# Design review: a nanobody against an Enterococcus columbae LprI-like protein

The target was the lysozyme inhibitor LprI-like N-terminal domain-containing protein of Enterococcus columbae, possibly just one domain of it. The site lay on its helices, a mixture of polar and hydrophobic side chains.

Target sequence: MDLLQAADAEYQQWDQLLNQIYTSLMQLLPTDKAQQLKQEEINWINEKENKANAIYNQQNNGSLNRLEAMNSRISSTKERCYALIQQYM

Starting nanobody (VHH): QVQLQESGGGLVQAGGSLRLSCAVSGSISNIIAMDWYRQAPGKQRELVASLFRYTTTIYADSVKGRFTITRDNAKNTVYLQMNSLKPEDTAVYYCHAVVQKRGGGSLAKDYWGQGTQVTVSS

This is the structural model for those sequences.
Amino acid sequence: MDLLQAADAEYQQWDQLLNQIYTSLMQLLPTDKAQQLKQEEINWINEKENKANAIYNQQNNGSLNRLEAMNSRISSTKERCYALIQQYM
Amino acid sequence: QVQLQESGGGLVQAGGSLRLSCAVSGSISNIIAMDWYRQAPGKQRELVASLFRYTTTIYADSVKGRFTITRDNAKNTVYLQMNSLKPEDTAVYYCHAVVQKRGGGSLAKDYWGQGTQVTVSS
């Protein structure tokens, strides 16, 4: 359980950073670009959750699946932060 | 399951003010966005204001400085304060929300209210 608590804490830190990046970008973008980015973020959330859920639902390693699903969320969120920074900064 | 209920529409003279409310109910773990859209007859529905991830606001250029979106987290309610109203603001106003249902890892889904009429007379 210490590993899952640590993974959850790391995920929350990356999610907070991602929210800060969106807040900054939304203040800088014209309205139509801000609406587009909002829709892209919603789509990305679902892609992230679909990937994590596929890992969680694997039949062959139940308790480890929870940790690996969280690691998938962390990896996806890190990649999103870097992609947004690279694209707009 | 998830339901949105608008209120606060009506008839107002140009230069006046209205406040719209939208209450969100149901089994929700997280609200990603709460928005107001509007649609005038014969026109496409357009974004008026969005509150994204609690703190980020987006406004249509035509309403900046006149409209303000706010949220009461305790009530899961979003408000649109509309000041200095113009006849061009006449439309059906729709509440829209993007939410994740209870149960971690849930997908984000969008929901629409029934709409409330705002009519601004000259």

All structures and binding effects here were computed, and none was measured. Numbering runs sequentially along each chain, without an antibody scheme. Each step modified the nanobody and was compared with the current lead, the best design up to that point.

## Step 1: p.Phe52Leu + p.Leu107Glu

Phe52 in CDR2 lay against target Tyr22, Met26, Lys38 and Glu41, and Leu107 in CDR3 against target Asn46. The pair brought a large predicted loss and was dropped. Leu52 kept only target Lys38 and Glu41, while Glu107 hardly reached Asn46. Reduced packing at either position could have been responsible.

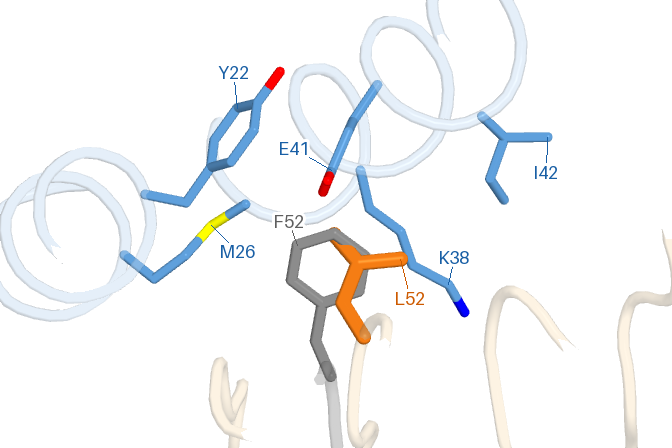
Position 52 in p.Phe52Leu, with the old side chain gray, the new one orange, and target Tyr22, Met26, Lys38, Glu41 and Ile42 blue. Only one of the repeated predictions is pictured each time, with dashes for its possible hydrogen bonds; the description keeps to bonds found in a majority of the models.

## Step 2: p.Ile32Pro + p.Thr55Ile

Ile32 in CDR1 rested on target Ile45, and Thr55 in CDR2 grazed target Asn19 and Thr23. Predicted binding was essentially unchanged, so the starting design stayed. Pro32 still met target Ile45 and Ile55 remained peripheral, suggesting that little had been traded.

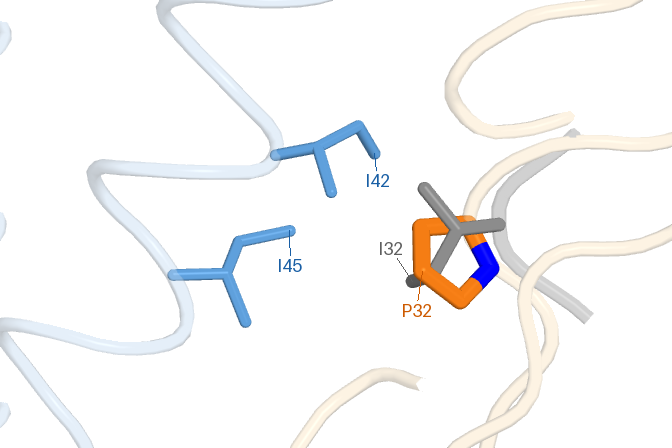
The p.Ile32Pro replacement beside target Ile42 and Ile45.

## Step 3: p.Ser106Gly

Ser106 in CDR3 only brushed target Glu49. This replacement was computed to be favorable and gave the new current lead. Gly106 lightly touched target Ile45, Asn46 and Glu49. Those contacts explain little, though glycine's backbone freedom may have helped the loop settle against the helix.

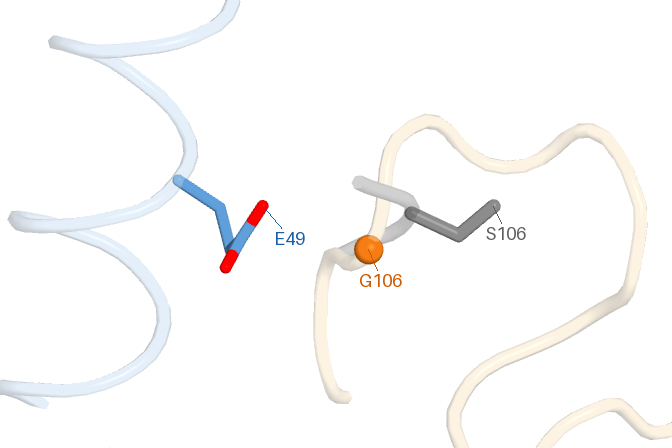
The p.Ser106Gly replacement near target Glu49.

## Step 4: p.Ile28Asn + p.Ala108Pro

Ile28 in CDR1 had no steady target contact, whereas the backbone of CDR3 Ala108 hydrogen-bonded to target Asn46. The variant was predicted to bind far worse and was discarded. Asn28 stayed clear of the target, and Pro108 contacted target Ile42 and Asn46 without the bond. Binder Gly106 gained a bond to Asn46, but Gly105 and Leu107 lost their contacts. Proline, rigid and lacking an amide hydrogen, may have rearranged CDR3, although its effect was not isolated.

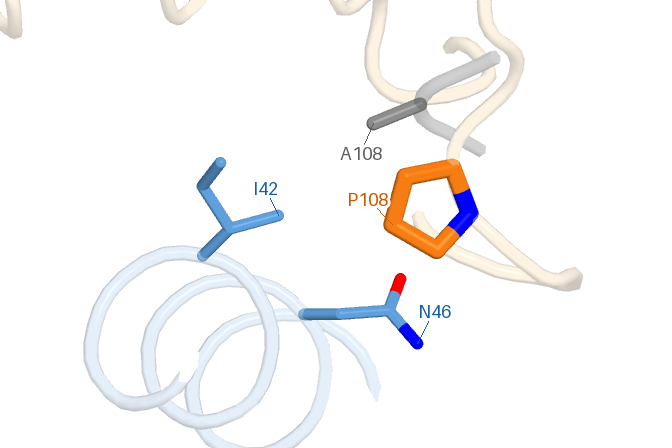
The p.Ala108Pro replacement with target Ile42 and Asn46, the old binder overlaid on the new pose.

## Step 5: p.Asp35Thr

Asp35 in CDR1 formed a salt bridge with target Lys38. The predicted effect was strongly negative, and Asp35 was retained. No reliable binding arrangement emerged for the variant. Neutral threonine cannot balance the lysine's charge, so this single replacement suggested that the bridge anchored the complex.

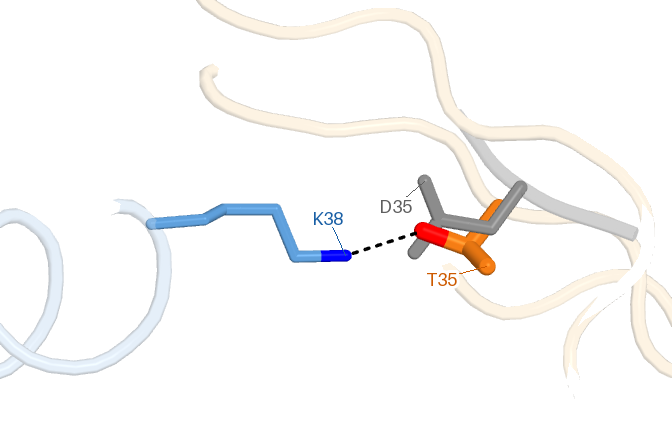
The p.Asp35Thr replacement next to target Lys38.

## Step 6: p.Ala33Thr

Ala33 in CDR1 made glancing contact with target Lys38. The predicted effect was neutral, and the current lead stood. Thr33 skimmed target Lys38 and Ile42, apparently fitting without adding much.

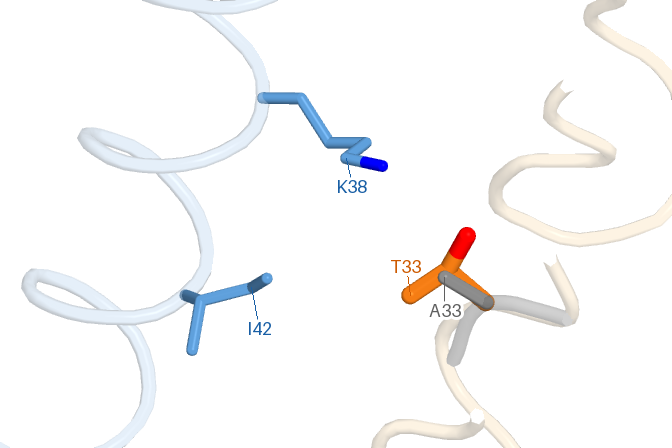
The p.Ala33Thr replacement with target Lys38 and Ile42.

## Step 7: p.Ile58Glu + p.Ala108Pro

Ile58 in CDR2 sat against target Ala34 and Lys38, while Ala108 made its backbone bond to target Asn46. Together the replacements were computed to be highly unfavorable, and neither was kept. The nanobody shifted: Glu58 paired with target Lys38, binder Asp35 lost its bridge, and Pro108 met target Glu49. Competition between two carboxylates for one lysine was a plausible cause, as was the proline.

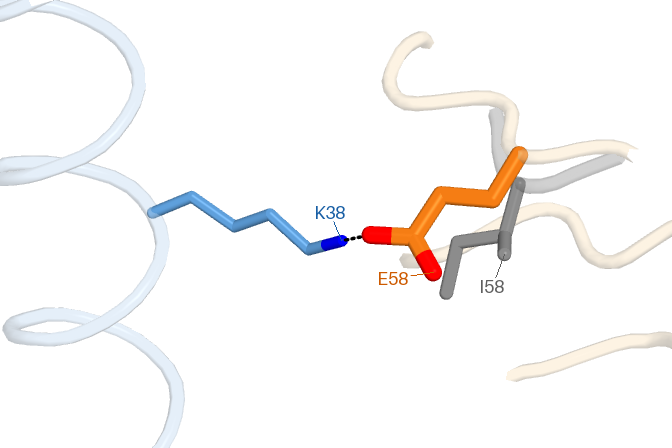
The p.Ile58Glu replacement and target Lys38, the old binder overlaid on the new pose.

## Step 8: p.Phe52Ile

Phe52 spanned target Tyr22, Met26, Lys38 and Glu41. Predicted binding stayed about level, so phenylalanine remained. Ile52 touched target Tyr22 and Lys38. An aromatic ring thus seemed dispensable, and the loss in step 1 could not be blamed simply on its removal.

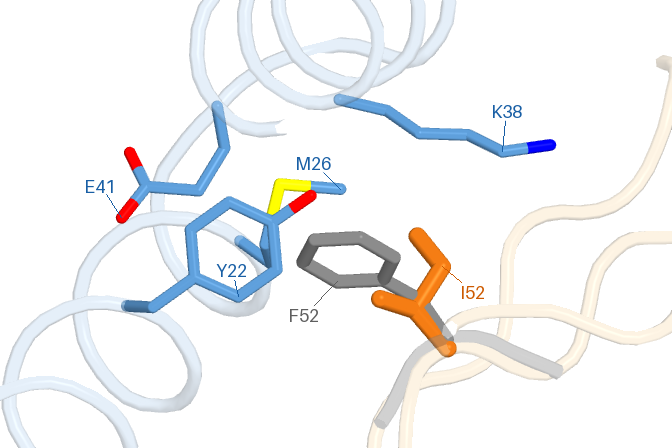
The p.Phe52Ile replacement among target Tyr22, Met26, Lys38 and Glu41.

## Step 9: p.Thr56Pro + p.Val98Tyr

Thr56 in CDR2 hydrogen-bonded to target Thr23 and touched Met26, and Val98 in CDR3 rested on target Ile42. The combination was predicted to boost binding and became the current lead. Pro56 made a backbone hydrogen bond to target Gln27. Tyr98 kept the contact with target Ile42 and added a bond to Gln39, a dual role suited to a ring bearing a hydroxyl. Either replacement could have supplied the gain.

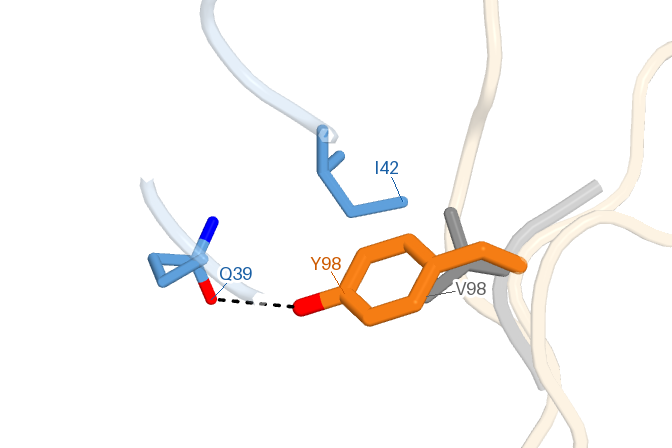
The p.Val98Tyr replacement with target Gln39 and Ile42.

## Step 10: p.Thr57Leu + p.Ile58Glu

In CDR2, Thr57 contacted target Thr23, Met26 and Gln27, and Ile58 target Ala34 and Gln35. A predicted loss followed, leaving the current lead in place. Leu57 moved onto target Met26, Ala34, Gln35 and Lys38, while Glu58 touched target Thr31 and bonded to Gln35. Binder Ile32, Leu47 and Phe52 each lost a contact, so the rearrangement may have cost more than it offered.

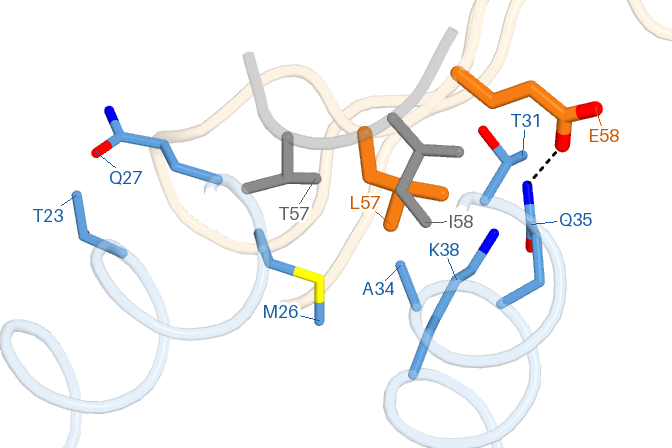
The p.Thr57Leu + p.Ile58Glu pair with target Thr23, Met26, Gln27, Thr31, Ala34, Gln35 and Lys38.

## Step 11: p.Asp35Glu + p.Thr57Ala

Asp35 bridged to target Lys38, and Thr57 lay on target Thr23, Met26 and Gln27. This variant was predicted to bind worse and was set aside. Glu35 preserved the bridge, but Ala57 had no steady target contact and binder Ser50 lost its bond to Lys38. Lost packing or the longer acid could account for the decline.

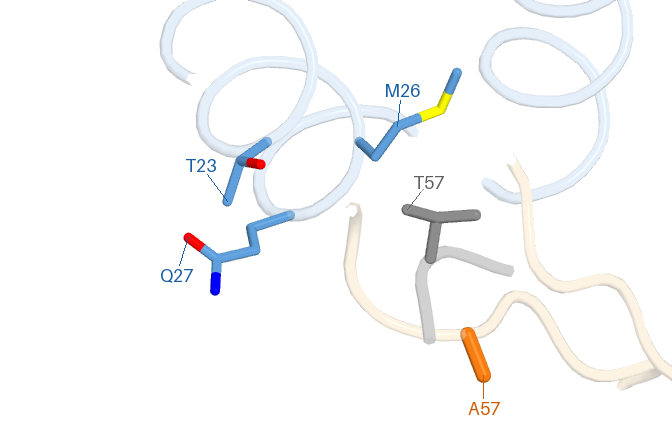
The p.Thr57Ala replacement opposite target Thr23, Met26 and Gln27.

## Step 12: p.Ala33Thr + p.Arg53His

Ala33 grazed target Lys38. Arg53 in CDR2 formed a salt bridge with target Asp15 and both bonded to and leaned on Asn19. The predicted effect was positive, and both replacements entered the current lead. His53 only brushed target Asn19, but binder Thr33, Ser50 and Ile58 now packed around target Lys38. Closer seating there may have outweighed the lost bridge. Thr33 alone had been neutral in an earlier background, so the credit remained uncertain.

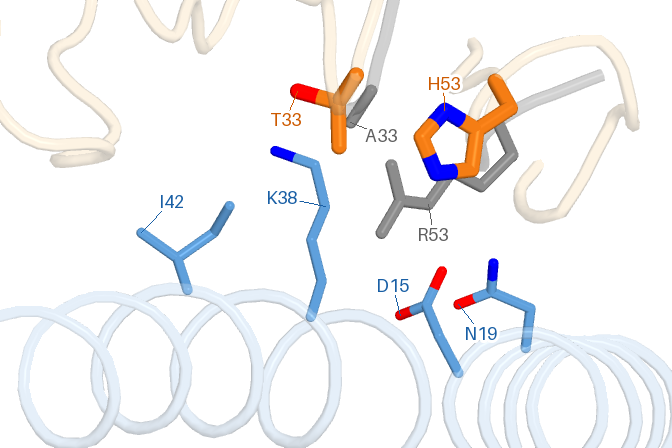
The p.Ala33Thr + p.Arg53His pair with target Asp15, Asn19, Lys38 and Ile42.

## Step 13: p.Ser50Arg + p.Tyr59Leu

In CDR2, Ser50 adjoined target Lys38, and the Tyr59 backbone bonded to target Thr31. These replacements were predicted to diminish binding sharply and were rejected. The variant could not be placed on the target with confidence. A bulky, positive arginine beside the lysine was the likelier cause, though Leu59 was not tested separately.

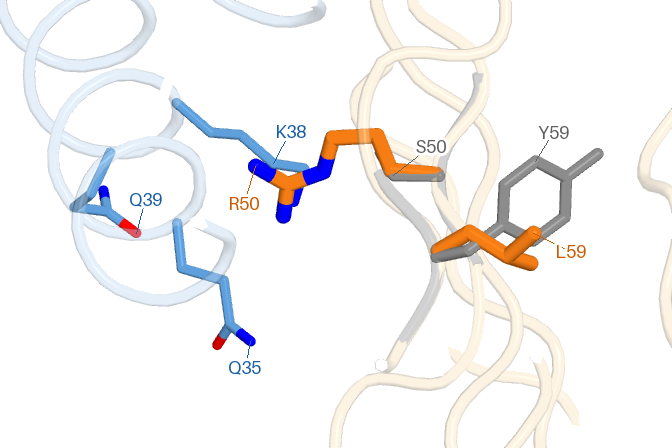
The p.Ser50Arg + p.Tyr59Leu variant overlaid on the earlier pose, with target Gln35, Lys38 and Gln39.

## Step 14: p.His53Phe + p.Gly105Ser

His53 lightly touched target Asn19, and the backbone of CDR3 Gly105 bonded to target Asn53. The outcome was a large predicted loss, and neither was adopted. Phe53 rested on target Asn19 and Ser105 kept the bond, while binder Ser50 and Phe52 each lost a contact. These modest changes did not explain so large a drop.

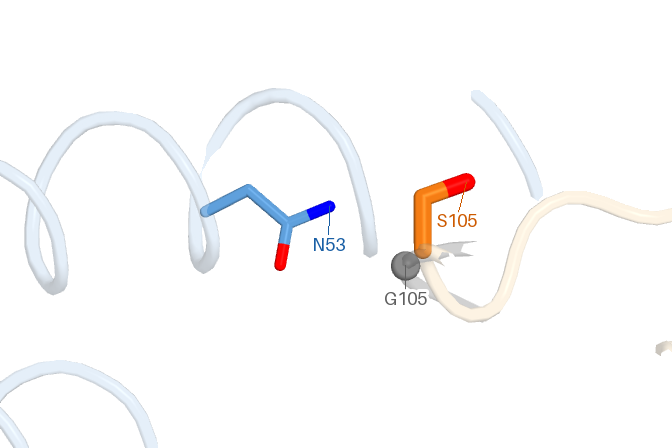
The p.Gly105Ser replacement beside target Asn53.

## Step 15: p.Thr57Tyr + p.Ile58Trp

Thr57 touched target Met26, and Ile58 nestled among target Met26, Ala34, Gln35 and Lys38. The pair was computed to be very unfavorable and was not carried forward. Tyr57 kept its contact, but Trp58 turned to target Thr31, which lost its hydrogen bonds to binder framework residues Asp61 and Lys64. The rings were probably too bulky for this patch.

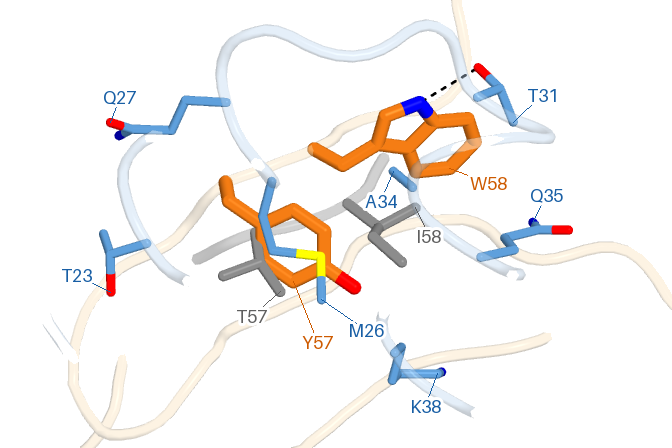
The p.Thr57Tyr + p.Ile58Trp pair with target Thr23, Met26, Gln27, Thr31, Ala34, Gln35 and Lys38.

## Step 16: p.Tyr98Leu

Tyr98 bonded to target Gln39 and covered Ile42. Leucine was predicted to diminish binding, so tyrosine stayed. Leu98 retained the contact with target Ile42 but could not bond to Gln39. This isolated change supported a contribution from tyrosine in step 9, plausibly through its hydroxyl.

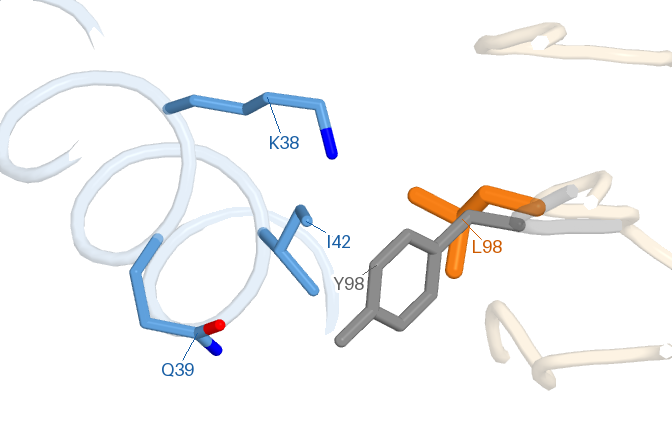
The p.Tyr98Leu replacement with target Lys38, Gln39 and Ile42.

## Step 17: p.Ile32Leu + p.Ile58Thr

Ile32 lay on target Ile42, and Ile58 on target Met26, Ala34, Gln35 and Lys38. The predicted effect was negative, and the current lead was kept. Leu32 only grazed target Ile42 and Ile45, and Thr58 contacted target Thr31 alone. Weaker hydrophobic packing at either position was a likely reason.

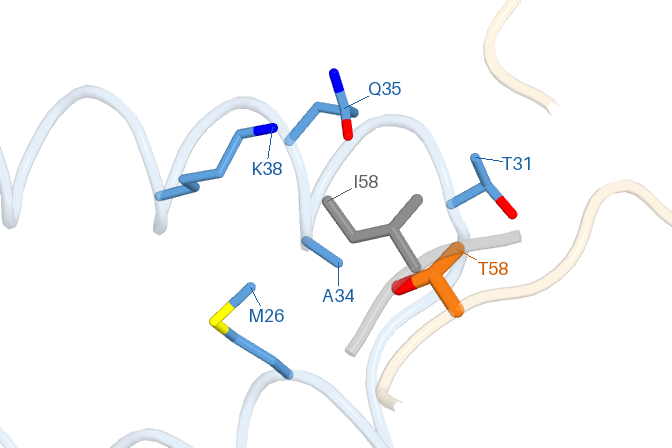
The p.Ile58Thr replacement with target Met26, Thr31, Ala34, Gln35 and Lys38.

## The resulting design

The best design came from step 12 and carried p.Ala33Thr + p.Arg53His + p.Thr56Pro + p.Val98Tyr + p.Ser106Gly. It was predicted to bind far better than the starting nanobody, with a confidently modelled interface.

Final sequence: QVQLQESGGGLVQAGGSLRLSCAVSGSISNIITMDWYRQAPGKQRELVASLFHYTPTIYADSVKGRFTITRDNAKNTVYLQMNSLKPEDTAVYYCHAYVQKRGGGGLAKDYWGQGTQVTVSS

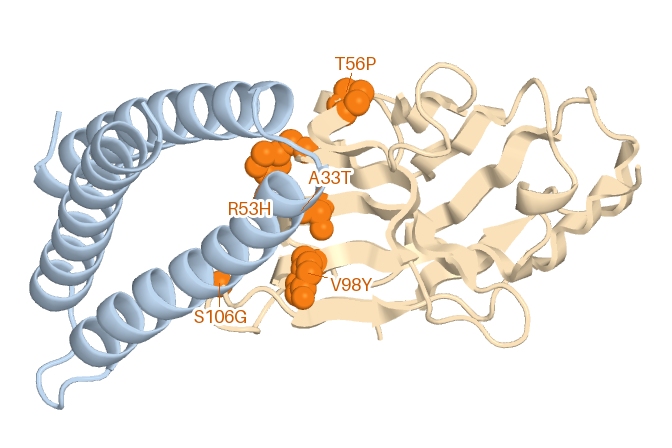
The whole final complex, with the target pale blue, the binder pale orange and side chains that differ from the start as orange spheres.

## What this target wants from a binder

The predictions favored an acid at binder position 35 facing target Lys38, with compact neighbors such as Thr33 and Ser50. They favored tyrosine at 98, reaching both target Gln39 and Ile42. Hydrophobic binder residues carried much of the remaining interface: Ile32 on target Ile42, phenylalanine or isoleucine at 52 on target Tyr22, and Ile58 between target Met26 and Lys38.

Hydrogen bonds completed the modelled fit, from binder Pro56 to target Gln27 and from binder Tyr59, Asp61 and Lys64 to target Thr31. CDR3 did best with glycine at 106, while the backbones of Gly105 and Ala108 bonded to target Asn53 and Asn46, respectively.

The predictions argued most directly against removing the charge at binder position 35 or putting leucine at 98. Arginine at 50, proline at 108 and every replacement tried at 57 or 58 also accompanied predicted losses, though always alongside a second change.